# A nanobody against a ribosomal subunit interface protein

The target was the ribosomal subunit interface protein from Bacteria candidate phyla.

Target sequence: MKINITANNIEVTEPLKAHIEERIHSLDKFLSKHDPDNVQTWVVVARTTNHHKHGDVYQAEINLRVGGDAFMAKAEGSDMRAVIDEVKDKVKAELIQHKDKNLRHSE

Starting nanobody, numbered sequentially along the chain: DVQLVESGGGLVQPGGSLRLSCAASESIFKSNNMAWYRQGPGEQRELVAVIASNGATNYADSVKGRFTISRDNAKNMVYLLMSNLRPEDTAVYYCNRLFYEPWGQGTQVTVSS

Computed backbone of the complex, before any changes:
């Protein structure tokens, strides 16, 4: 699996990068039917300071392509690590739902 | 008063080129990452290219080397130059600010012989 990380107005420190990569790799078990070389993930992380109130808002988006299918989820909140966890869980739910429809119900 | 308007799509032969344009309001465009997404028939929307406010670009592997994203900050415009088009590039193309901004109507690109 290739993982591309794009950042806007936030430093991707080594601990943050490791957190992102660990969470994305937690999806590997839901992708086991696919060639790892055909799985591509694009993570976008951001911090907004343009709102002038209520502190920082952190945002994340995951775009995952596996085979001919694409999956996307977004989230925002007050803690970058929690936002990454939330968006990863949303993508996981989409992967499980898609797999159940297309593979386990078809013989 | 225009929030997001995509244009420049059309019917093109395999191997051909198109240039997509996106007009965005200043509130969507200024100081933000802009991106192009696409959605093929029966597919979910997928990220194609990103351009940061400072001009840095990133591309999906499926389009790298064939597509070029650019921006004109004075005009609040984003462009996608598509070359060497393939049938699998057939989709409705959308521009947006990254993260859950409203979507425009998109512009249809059809690559067919």
């Amino acid at each position: 699996m290739k993982i591309n990380i794009t950042a806007n107005n936030i430093e991707v420190t080594e601990p943050l990068k490791a957190h992102i990569e660990e969470r994305i790799h937690s999806l590997d078990k839901f992708l086991s039917k696919h060639d790892p070389d055909n799985v591509q993930t694009w993570v976008v992380v951001a911090r907004t300071t343009n709102h002038h109130k209520h502190g920082d808002v952190y945002q994340a988006e995951i775009n995952l392509r596996v085979g001919g299918d694409a999956f996307m989820a977004k989230a925002e909140g007050s803690d970058m690590r929690a936002v990454i966890d939330e968006v990863k869980d949303k993508v996981k739910a989409e992967l499980i739902q898609h797999k159940d429809k297309n593979l386990r119900h078809s013989e | 008063d225009v929030q997001l308007v995509e244009s420049g799509g059309g019917l093109v032969q395999p191997g051909g080129s198109l240039r997509l344009s996106c007009a965005a309001s200043e509130s969507i465009f200024k100081s933000n990452n802009m991106a192009w997404y696409r959605q093929g028939p029966g597919e979910q929307r997928e990220l194609v290219a990103v351009i940061a406010s400072n001009g840095a670009t990133n591309y999906a592997d499926s389009v790298k080397g064939r597509f070029t994203i650019s921006r004109d900050n004075a005009k609040n415009m984003v462009y996608l130059l598509m070359s060497n088009l393939r049938p699998e590039d057939t989709a409705v193309y959308y521009c947006n600010r990254l993260f859950y901004e409203p979507w425009g109507q998109g512009t249809q690109v059809t690559v067919s012989s």

However plausible they seem, all structures and binding effects described here were predicted, not measured.

## The CDR3 loop

Y100R gave a predicted loss against the starting design, which served as the first baseline. Binder Tyr100 had made no lasting contact with the target, yet the arginine mutant could not be placed reliably. The contacts did not explain the loss.

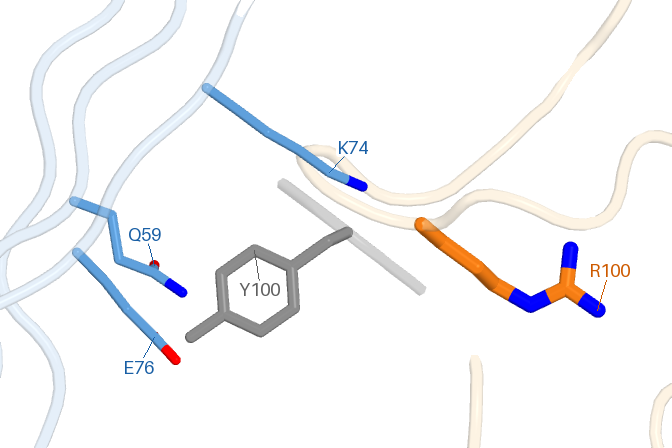
Y100R near target Gln59, Lys74 and Glu76, with the old side chain in gray, the new one in orange and target residues in blue. Here and below, any dashes link polar atoms that lie close in one sampled model; the text follows the consensus of the predictions, so the two can differ.

The predicted effect of F99R was negative. Binder Phe99 had rested against target Val44, Ala46, Gln59, Ala60 and Glu61, and with arginine the binding position became uncertain. A flexible, charged side chain was probably a poor substitute for a flat ring on this partly nonpolar patch, even with a glutamate nearby.

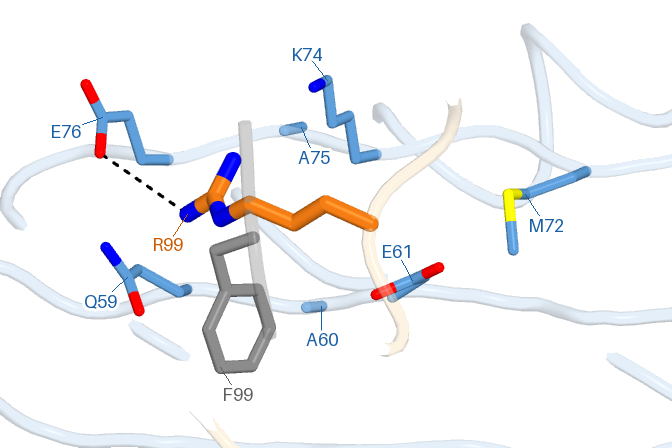
F99R with target Gln59, Ala60, Glu61, Met72 and Lys74.

## CDR1 and CDR2 beside target Trp42 and Asn8

S31G+Y59V produced no appreciable predicted change and was not retained. Neither serine nor glycine at binder position 31 engaged the target steadily, while valine at binder position 59 only grazed target Trp42, as tyrosine had. Binder Leu98 lost its packing against target Val44 at no evident net cost.

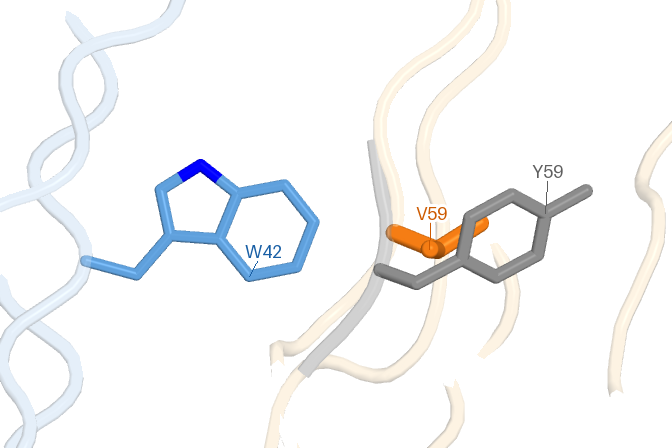
Y59V beside target Trp42.

For Y59L, the predicted effect was neutral, and the baseline stood. Leucine also merely brushed target Trp42, suggesting that this position contributed little. Elsewhere, binder Glu43 gained a salt bridge to target Arg65 and binder Leu47 a backbone hydrogen bond to target Asn63, while binder Leu98 slipped off target Val44.

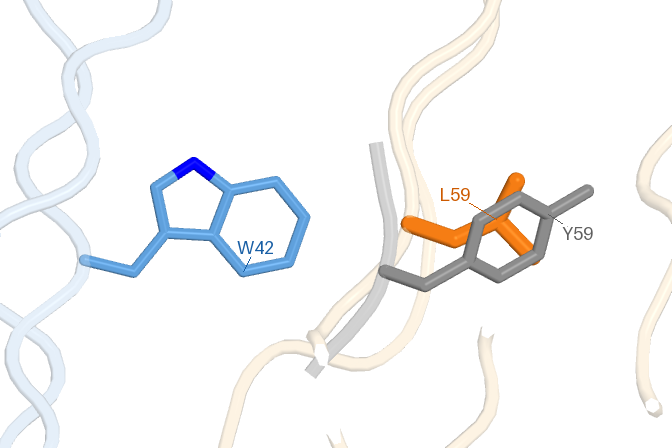
Y59L beside target Trp42.

N32S+A52L brought a predicted gain and became the baseline. In CDR1, Ser32 gave up the faint contact that Asn32 had made with target Asn8. In CDR2, Leu52 just reached target Ala7 and Asn8, where alanine had made no steady contact. The longer nonpolar side chain may have begun to fill a gap, but the mutations were not tested separately. The salt bridge from binder Glu43 to target Arg65 appeared and binder Leu98 left target Val44, although both shifts had also accompanied the neutral Y59L.

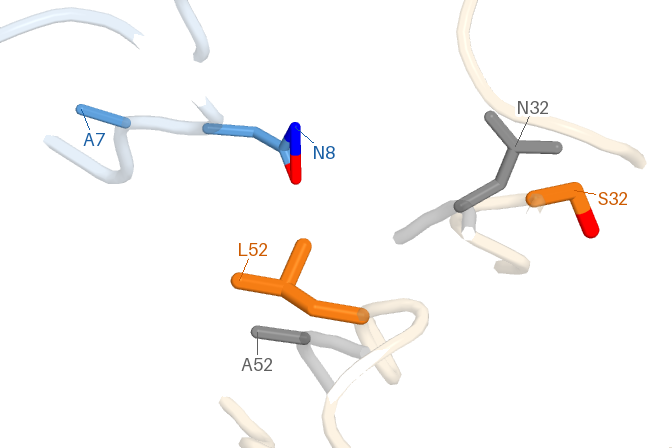
A52L and N32S with target Ala7 and Asn8.

S31D+N33Y led to a predicted loss and was set aside. Binder Asn33 had hydrogen-bonded to target Asn8, whereas Tyr33 lay against target Asn8 and Val44 and hydrogen-bonded to Glu61. Binder Asp31 skimmed target Asn8, binder Ser53 gained hydrogen bonds to it, and binder Leu52 met target Thr6. However, the Glu43 salt bridge disappeared, and binder Phe99 withdrew from target Ala60 and Glu61. Those losses, or the added negative charge, may have outweighed the new contacts.

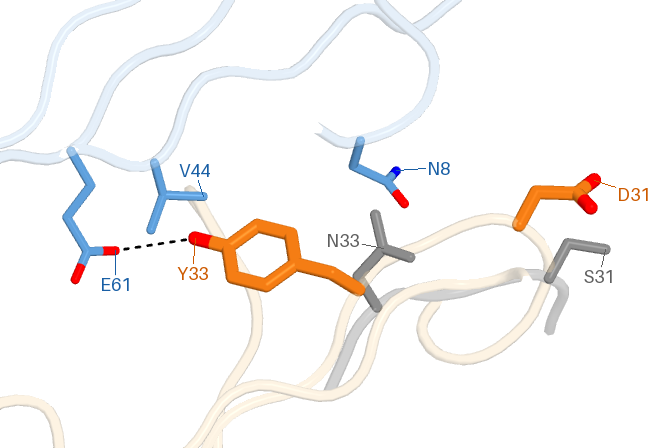
N33Y and S31D with target Asn8, Val44 and Glu61.

## CDR3 and the target's strands

A large predicted loss followed S31D+L98Q. Binder Ser31 had lacked a steady partner, and binder Leu98 had only lightly touched target Val44 and Glu61. The mutant had no dependable binding position, which such sparse contacts did not explain. Asp31 had now appeared in two unfavorable pairs, making it suspect without isolating its effect.

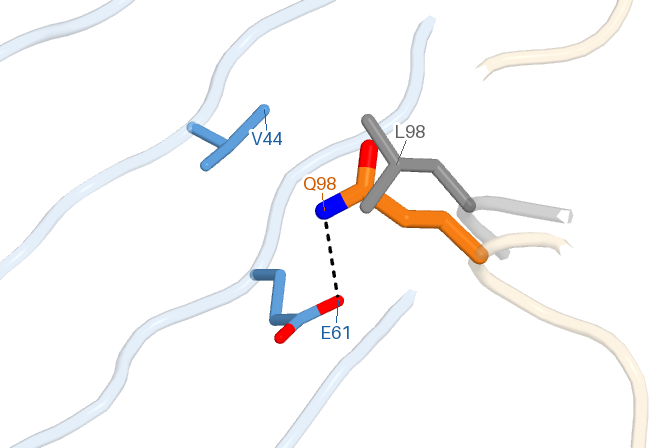
L98Q with target Val44 and Glu61.

The predicted effect of N58L+F99N was strongly negative. Binder Asn58 had hydrogen-bonded to target Thr6 and leaned against Trp42, while binder Phe99 had covered the patch around target Val44 and Ala46. No reliable complex emerged. Leucine could not supply the side-chain hydrogen bond, and asparagine lacked the ring's broad nonpolar face, so either mutation could have been responsible.

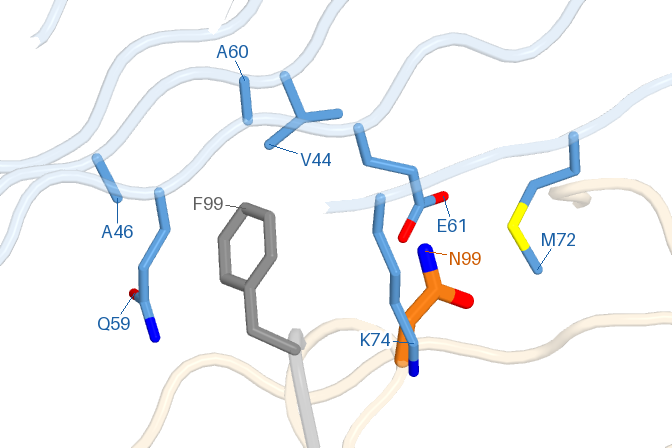
F99N laid onto the earlier design's pose, with target Val44, Ala46, Gln59, Glu61 and Met72.

L52M+F99S incurred a large predicted loss. Methionine replaced binder Leu52, which had been in slight contact with target Ala7 and Asn8, and serine removed the binder's Phe99 ring from the target's strands. The mutant's placement was uncertain. Loss of the ring seemed the likelier cause, given that F99R alone had been unfavorable, but a contribution from Met52 could not be excluded.

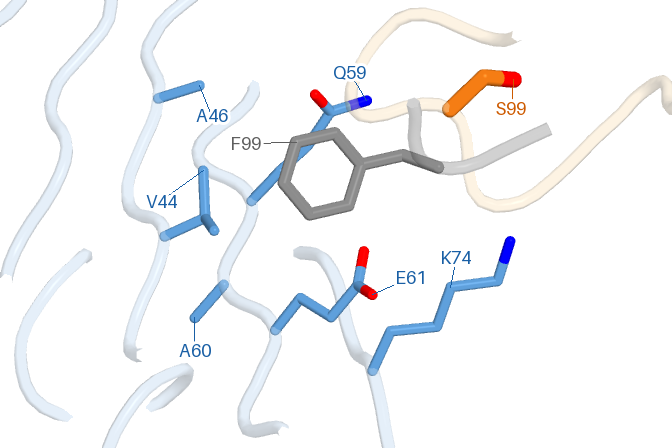
F99S with target Val44, Ala46, Gln59, Ala60 and Glu61.

Y100R, introduced into the baseline carrying Ser32 and Leu52, had an essentially neutral predicted effect and was not kept. Binder Tyr100 here made a backbone hydrogen bond to target Lys74, whereas Arg100 only grazed target Gln59 and Lys74. Binder Leu52 gained packing against target Thr6, perhaps offsetting the lost bond.

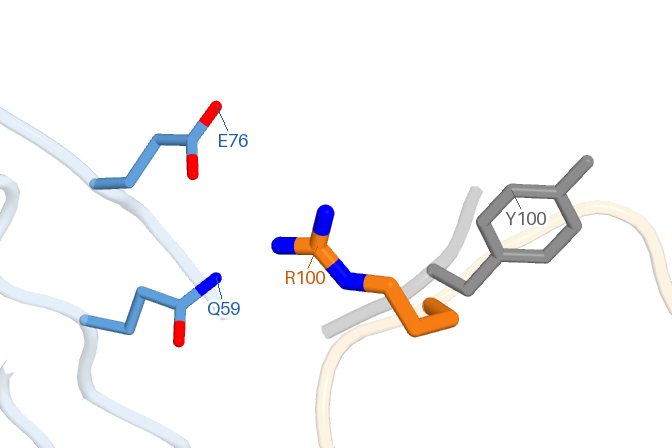
Y100R near target Gln59 and Glu76.

## The surface around target Asn8

For N33Y+L98Q, the predicted effect was positive, and this mutant became the baseline. Binder Tyr33 exchanged asparagine's hydrogen bond to target Asn8 for packing across Asn8, Val44 and Ala46, along with a hydrogen bond to target Glu61. Binder Gln98 hydrogen-bonded to target Asn8, replacing leucine's marginal contacts with Val44 and Glu61. The backbone of binder Ser31 also bonded to target Asn8 and Asn9, and binder Leu52 settled against target Thr6, while binder Phe99 left target Ala60 and Glu61.

Each mutation had fared poorly beside S31D. They may have complemented each other, with glutamine taking over the polar role that Asn33 had vacated, or Asp31 may have masked their value earlier.

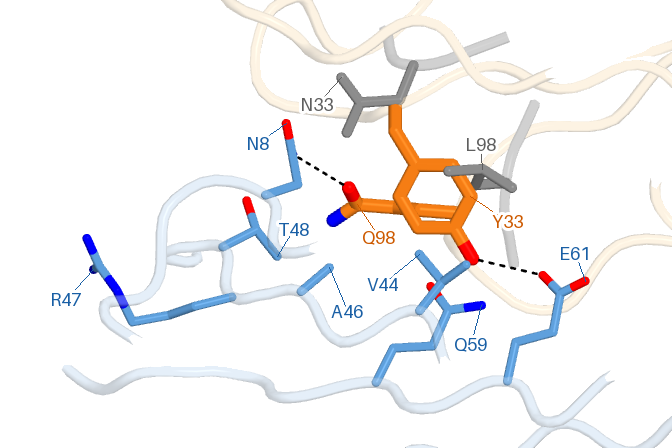
N33Y and L98Q with target Asn8, Val44, Ala46, Gln59 and Glu61.

S53Y+Q98T resulted in a large predicted loss. Binder Ser53 had hydrogen-bonded to target Asn8 and Asn9, and binder Gln98 to Asn8. The mutant could not be positioned with confidence. A bulky tyrosine may have crowded the site of the small serine, and threonine may have been too short to replace glutamine, but their effects were not separated.

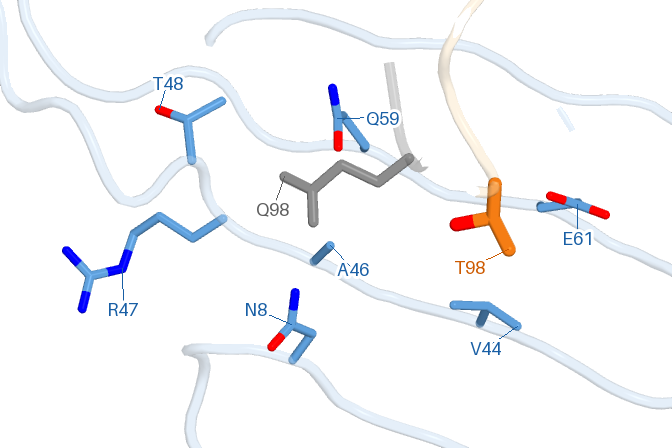
Q98T with target Asn8, Val44, Ala46, Gln59 and Glu61.

Y33F+S53R had a strongly negative predicted effect. Binder Phe33 still lay against target Asn8 and Val44, but it lost Ala46 and, lacking a hydroxyl, the hydrogen bond to Glu61. Binder Arg53 kept none of serine's bonds to target Asn8 and Asn9. The backbone bonds of binder Ser31 and the packing of Leu52 also vanished, and binder Lys64 approached the like-charged target Lys2. Binder Phe99 regained target Ala60, apparently too little to offset the disrupted polar network.

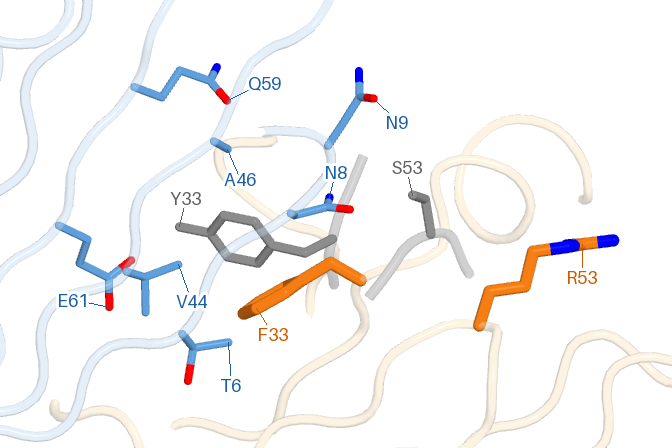
Y33F and S53R with target Asn8, Asn9, Val44, Ala46 and Glu61.

With S31T+S32P came a large predicted loss. Binder Ser31 had bonded to target Asn8 and Asn9 through its backbone, while binder Ser32 had only brushed Asn8. No trustworthy binding position was found. Proline restricts the backbone and threonine adds a branch close to it, so either could have disturbed the CDR1 shape that supported those bonds.

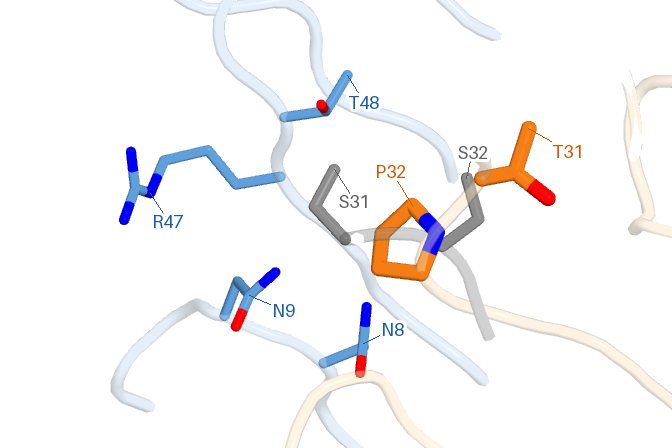
S31T and S32P laid onto the earlier design's pose, with target Asn8, Asn9, Arg47 and Thr48.

## CDR3 and CDR1 around target Gln59 and Glu61

Y100R, now on the baseline carrying Tyr33 and Gln98, yielded a predicted gain and was carried forward. Arginine, like tyrosine, made only glancing contact with target Lys74, so the benefit was probably indirect. Binder Phe99 shifted onto target Glu61 and Met72, and framework Arg45 of the binder also met Met72. Binder Gln98 switched its hydrogen bonding from target Asn8 to Gln59, while binder Ser31 and Ser53 lost their bonds to target Asn9. The same mutation had thus been unfavorable, neutral and favorable in successive baselines.

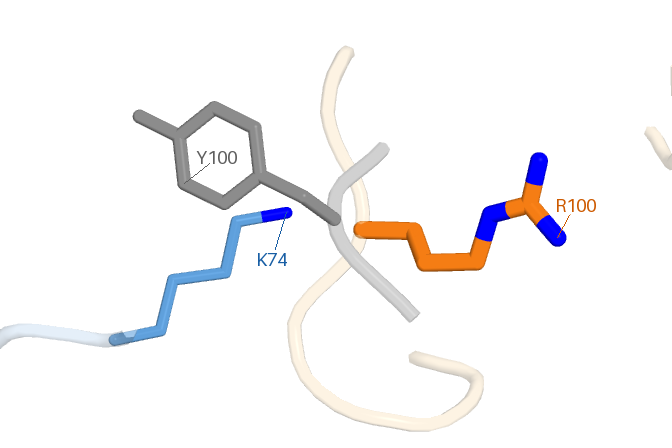
Y100R beside target Lys74.

The predicted effect of Y33L+Q98T was sharply negative. Binder Tyr33 had spanned target Asn8, Val44 and Ala46 and hydrogen-bonded to Gln59 and Glu61, but leucine retained only the Asn8 contact. Binder Thr98 rested against target Glu61 without glutamine's bonds to Gln59. Binder Phe99 slid back toward target Val44, Ala46 and Gln59, leaving Met72 and Ala73, and binder Arg45 also lost Met72. The shorter side chains seemed unable to sustain the baseline's arrangement.

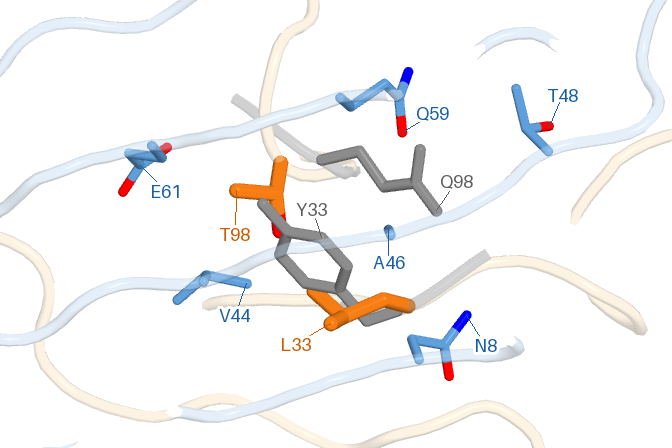
Y33L and Q98T with target Asn8, Val44, Ala46, Gln59 and Glu61.

Y33N caused a large predicted loss, isolating the importance of binder Tyr33 in this baseline. The mutant could not be placed reliably. Asparagine had served in the earlier designs containing Leu98, but here it was probably too small to cover target Val44 and Ala46 while reaching Gln59 and Glu61.

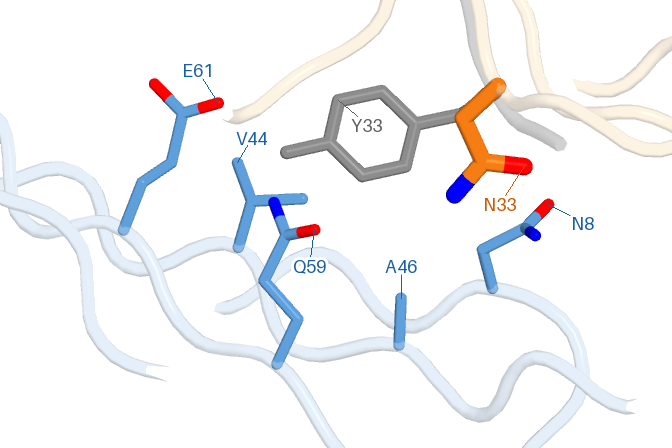
Y33N laid onto the earlier design's pose, with target Asn8, Val44, Ala46, Gln59 and Glu61.

K30H left predicted binding about the same, and the baseline was unchanged. Neither lysine nor histidine at this CDR1 position of the binder made a persistent target contact, consistent with a site outside the working interface.

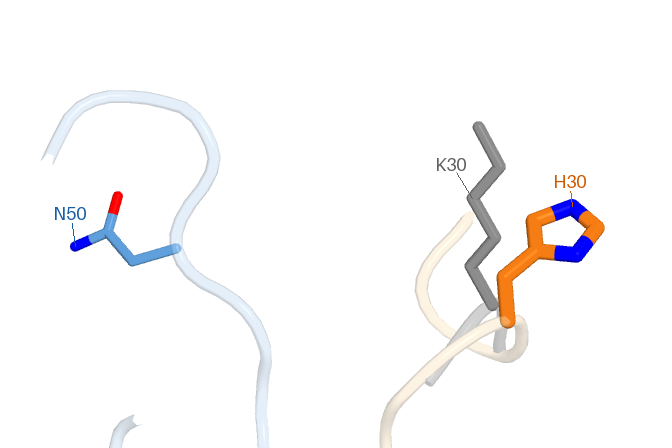
K30H near target Asn50.

For Y33R, the prediction was a large loss, with no well-defined complex. Arginine had the length to reach target Glu61 and might have formed a salt bridge there. It probably could not reproduce the way the rigid ring of binder Tyr33 covered target Asn8, Val44 and Ala46 while directing a hydroxyl toward Gln59 and Glu61.

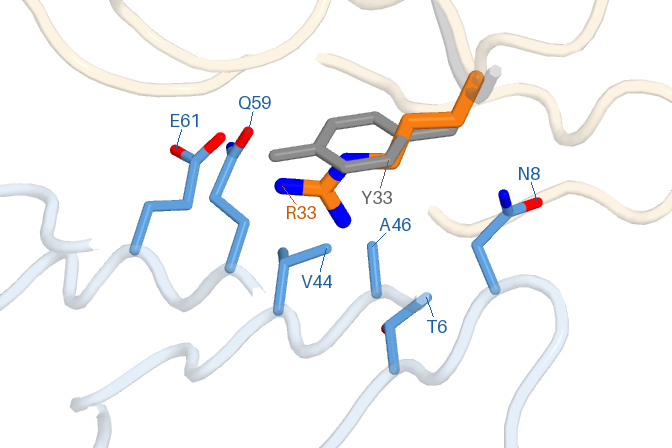
Y33R laid onto the earlier design's pose, with target Asn8, Val44, Ala46, Gln59 and Glu61.

## The interface as a whole

The best design carried N32S+N33Y+A52L+L98Q+Y100R. It showed a large predicted gain over the starting nanobody, and its interface was modelled with confidence.

Final sequence: DVQLVESGGGLVQPGGSLRLSCAASESIFKSSYMAWYRQGPGEQRELVAVILSNGATNYADSVKGRFTISRDNAKNMVYLLMSNLRPEDTAVYYCNRQFREPWGQGTQVTVSS

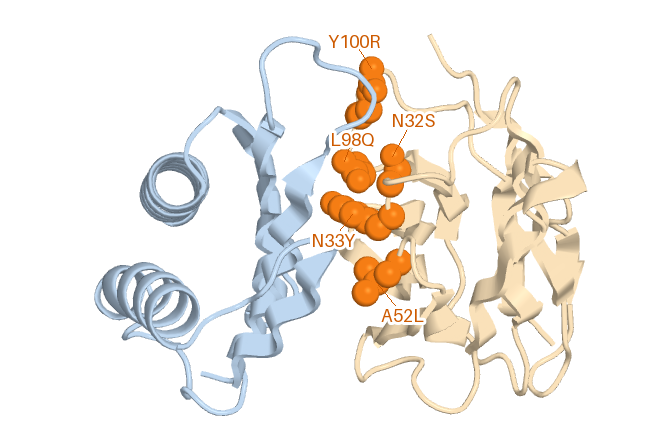
The final complex, with the target in pale blue, the binder in pale orange and the side chains that differ from the start as orange spheres.

The predictions favored two aromatic binder residues against the target's strands. Tyr33 combined packing on target Asn8, Val44 and Ala46 with hydrogen bonds to Gln59 and Glu61. Phe99 ended up against target Glu61, Met72, Ala73 and Lys74. Beside them, the long, neutral, polar Gln98 bonded to target Gln59. Around target Thr6 and Asn8, the favored design offered small serines at binder positions 31 and 53, a nonpolar Leu52 and a hydrogen-bonding Asn58.

The binder's framework supplied much of the remaining interface, though it was never mutated. Leu47 and Ala60 joined Val50 and Asn58 of CDR2 around target Trp42, and Tyr37 bonded to target Glu61 and shared Met72 with Arg45. The acidic Glu46 and Asp61 paired with target Arg65 and Lys2, respectively.

Binder positions 30 and 59 tolerated the substitutions tried, while Arg100 helped only once Tyr33 and Gln98 were present. The predictions argued against replacing Phe99 or the established Tyr33, even with an arginine that might pair with target Glu61. With less certainty, because they were tested only in pairs, they also disfavored aspartate or threonine at binder position 31, proline at 32, bulky residues at 53, leucine at 58 and threonine at 98.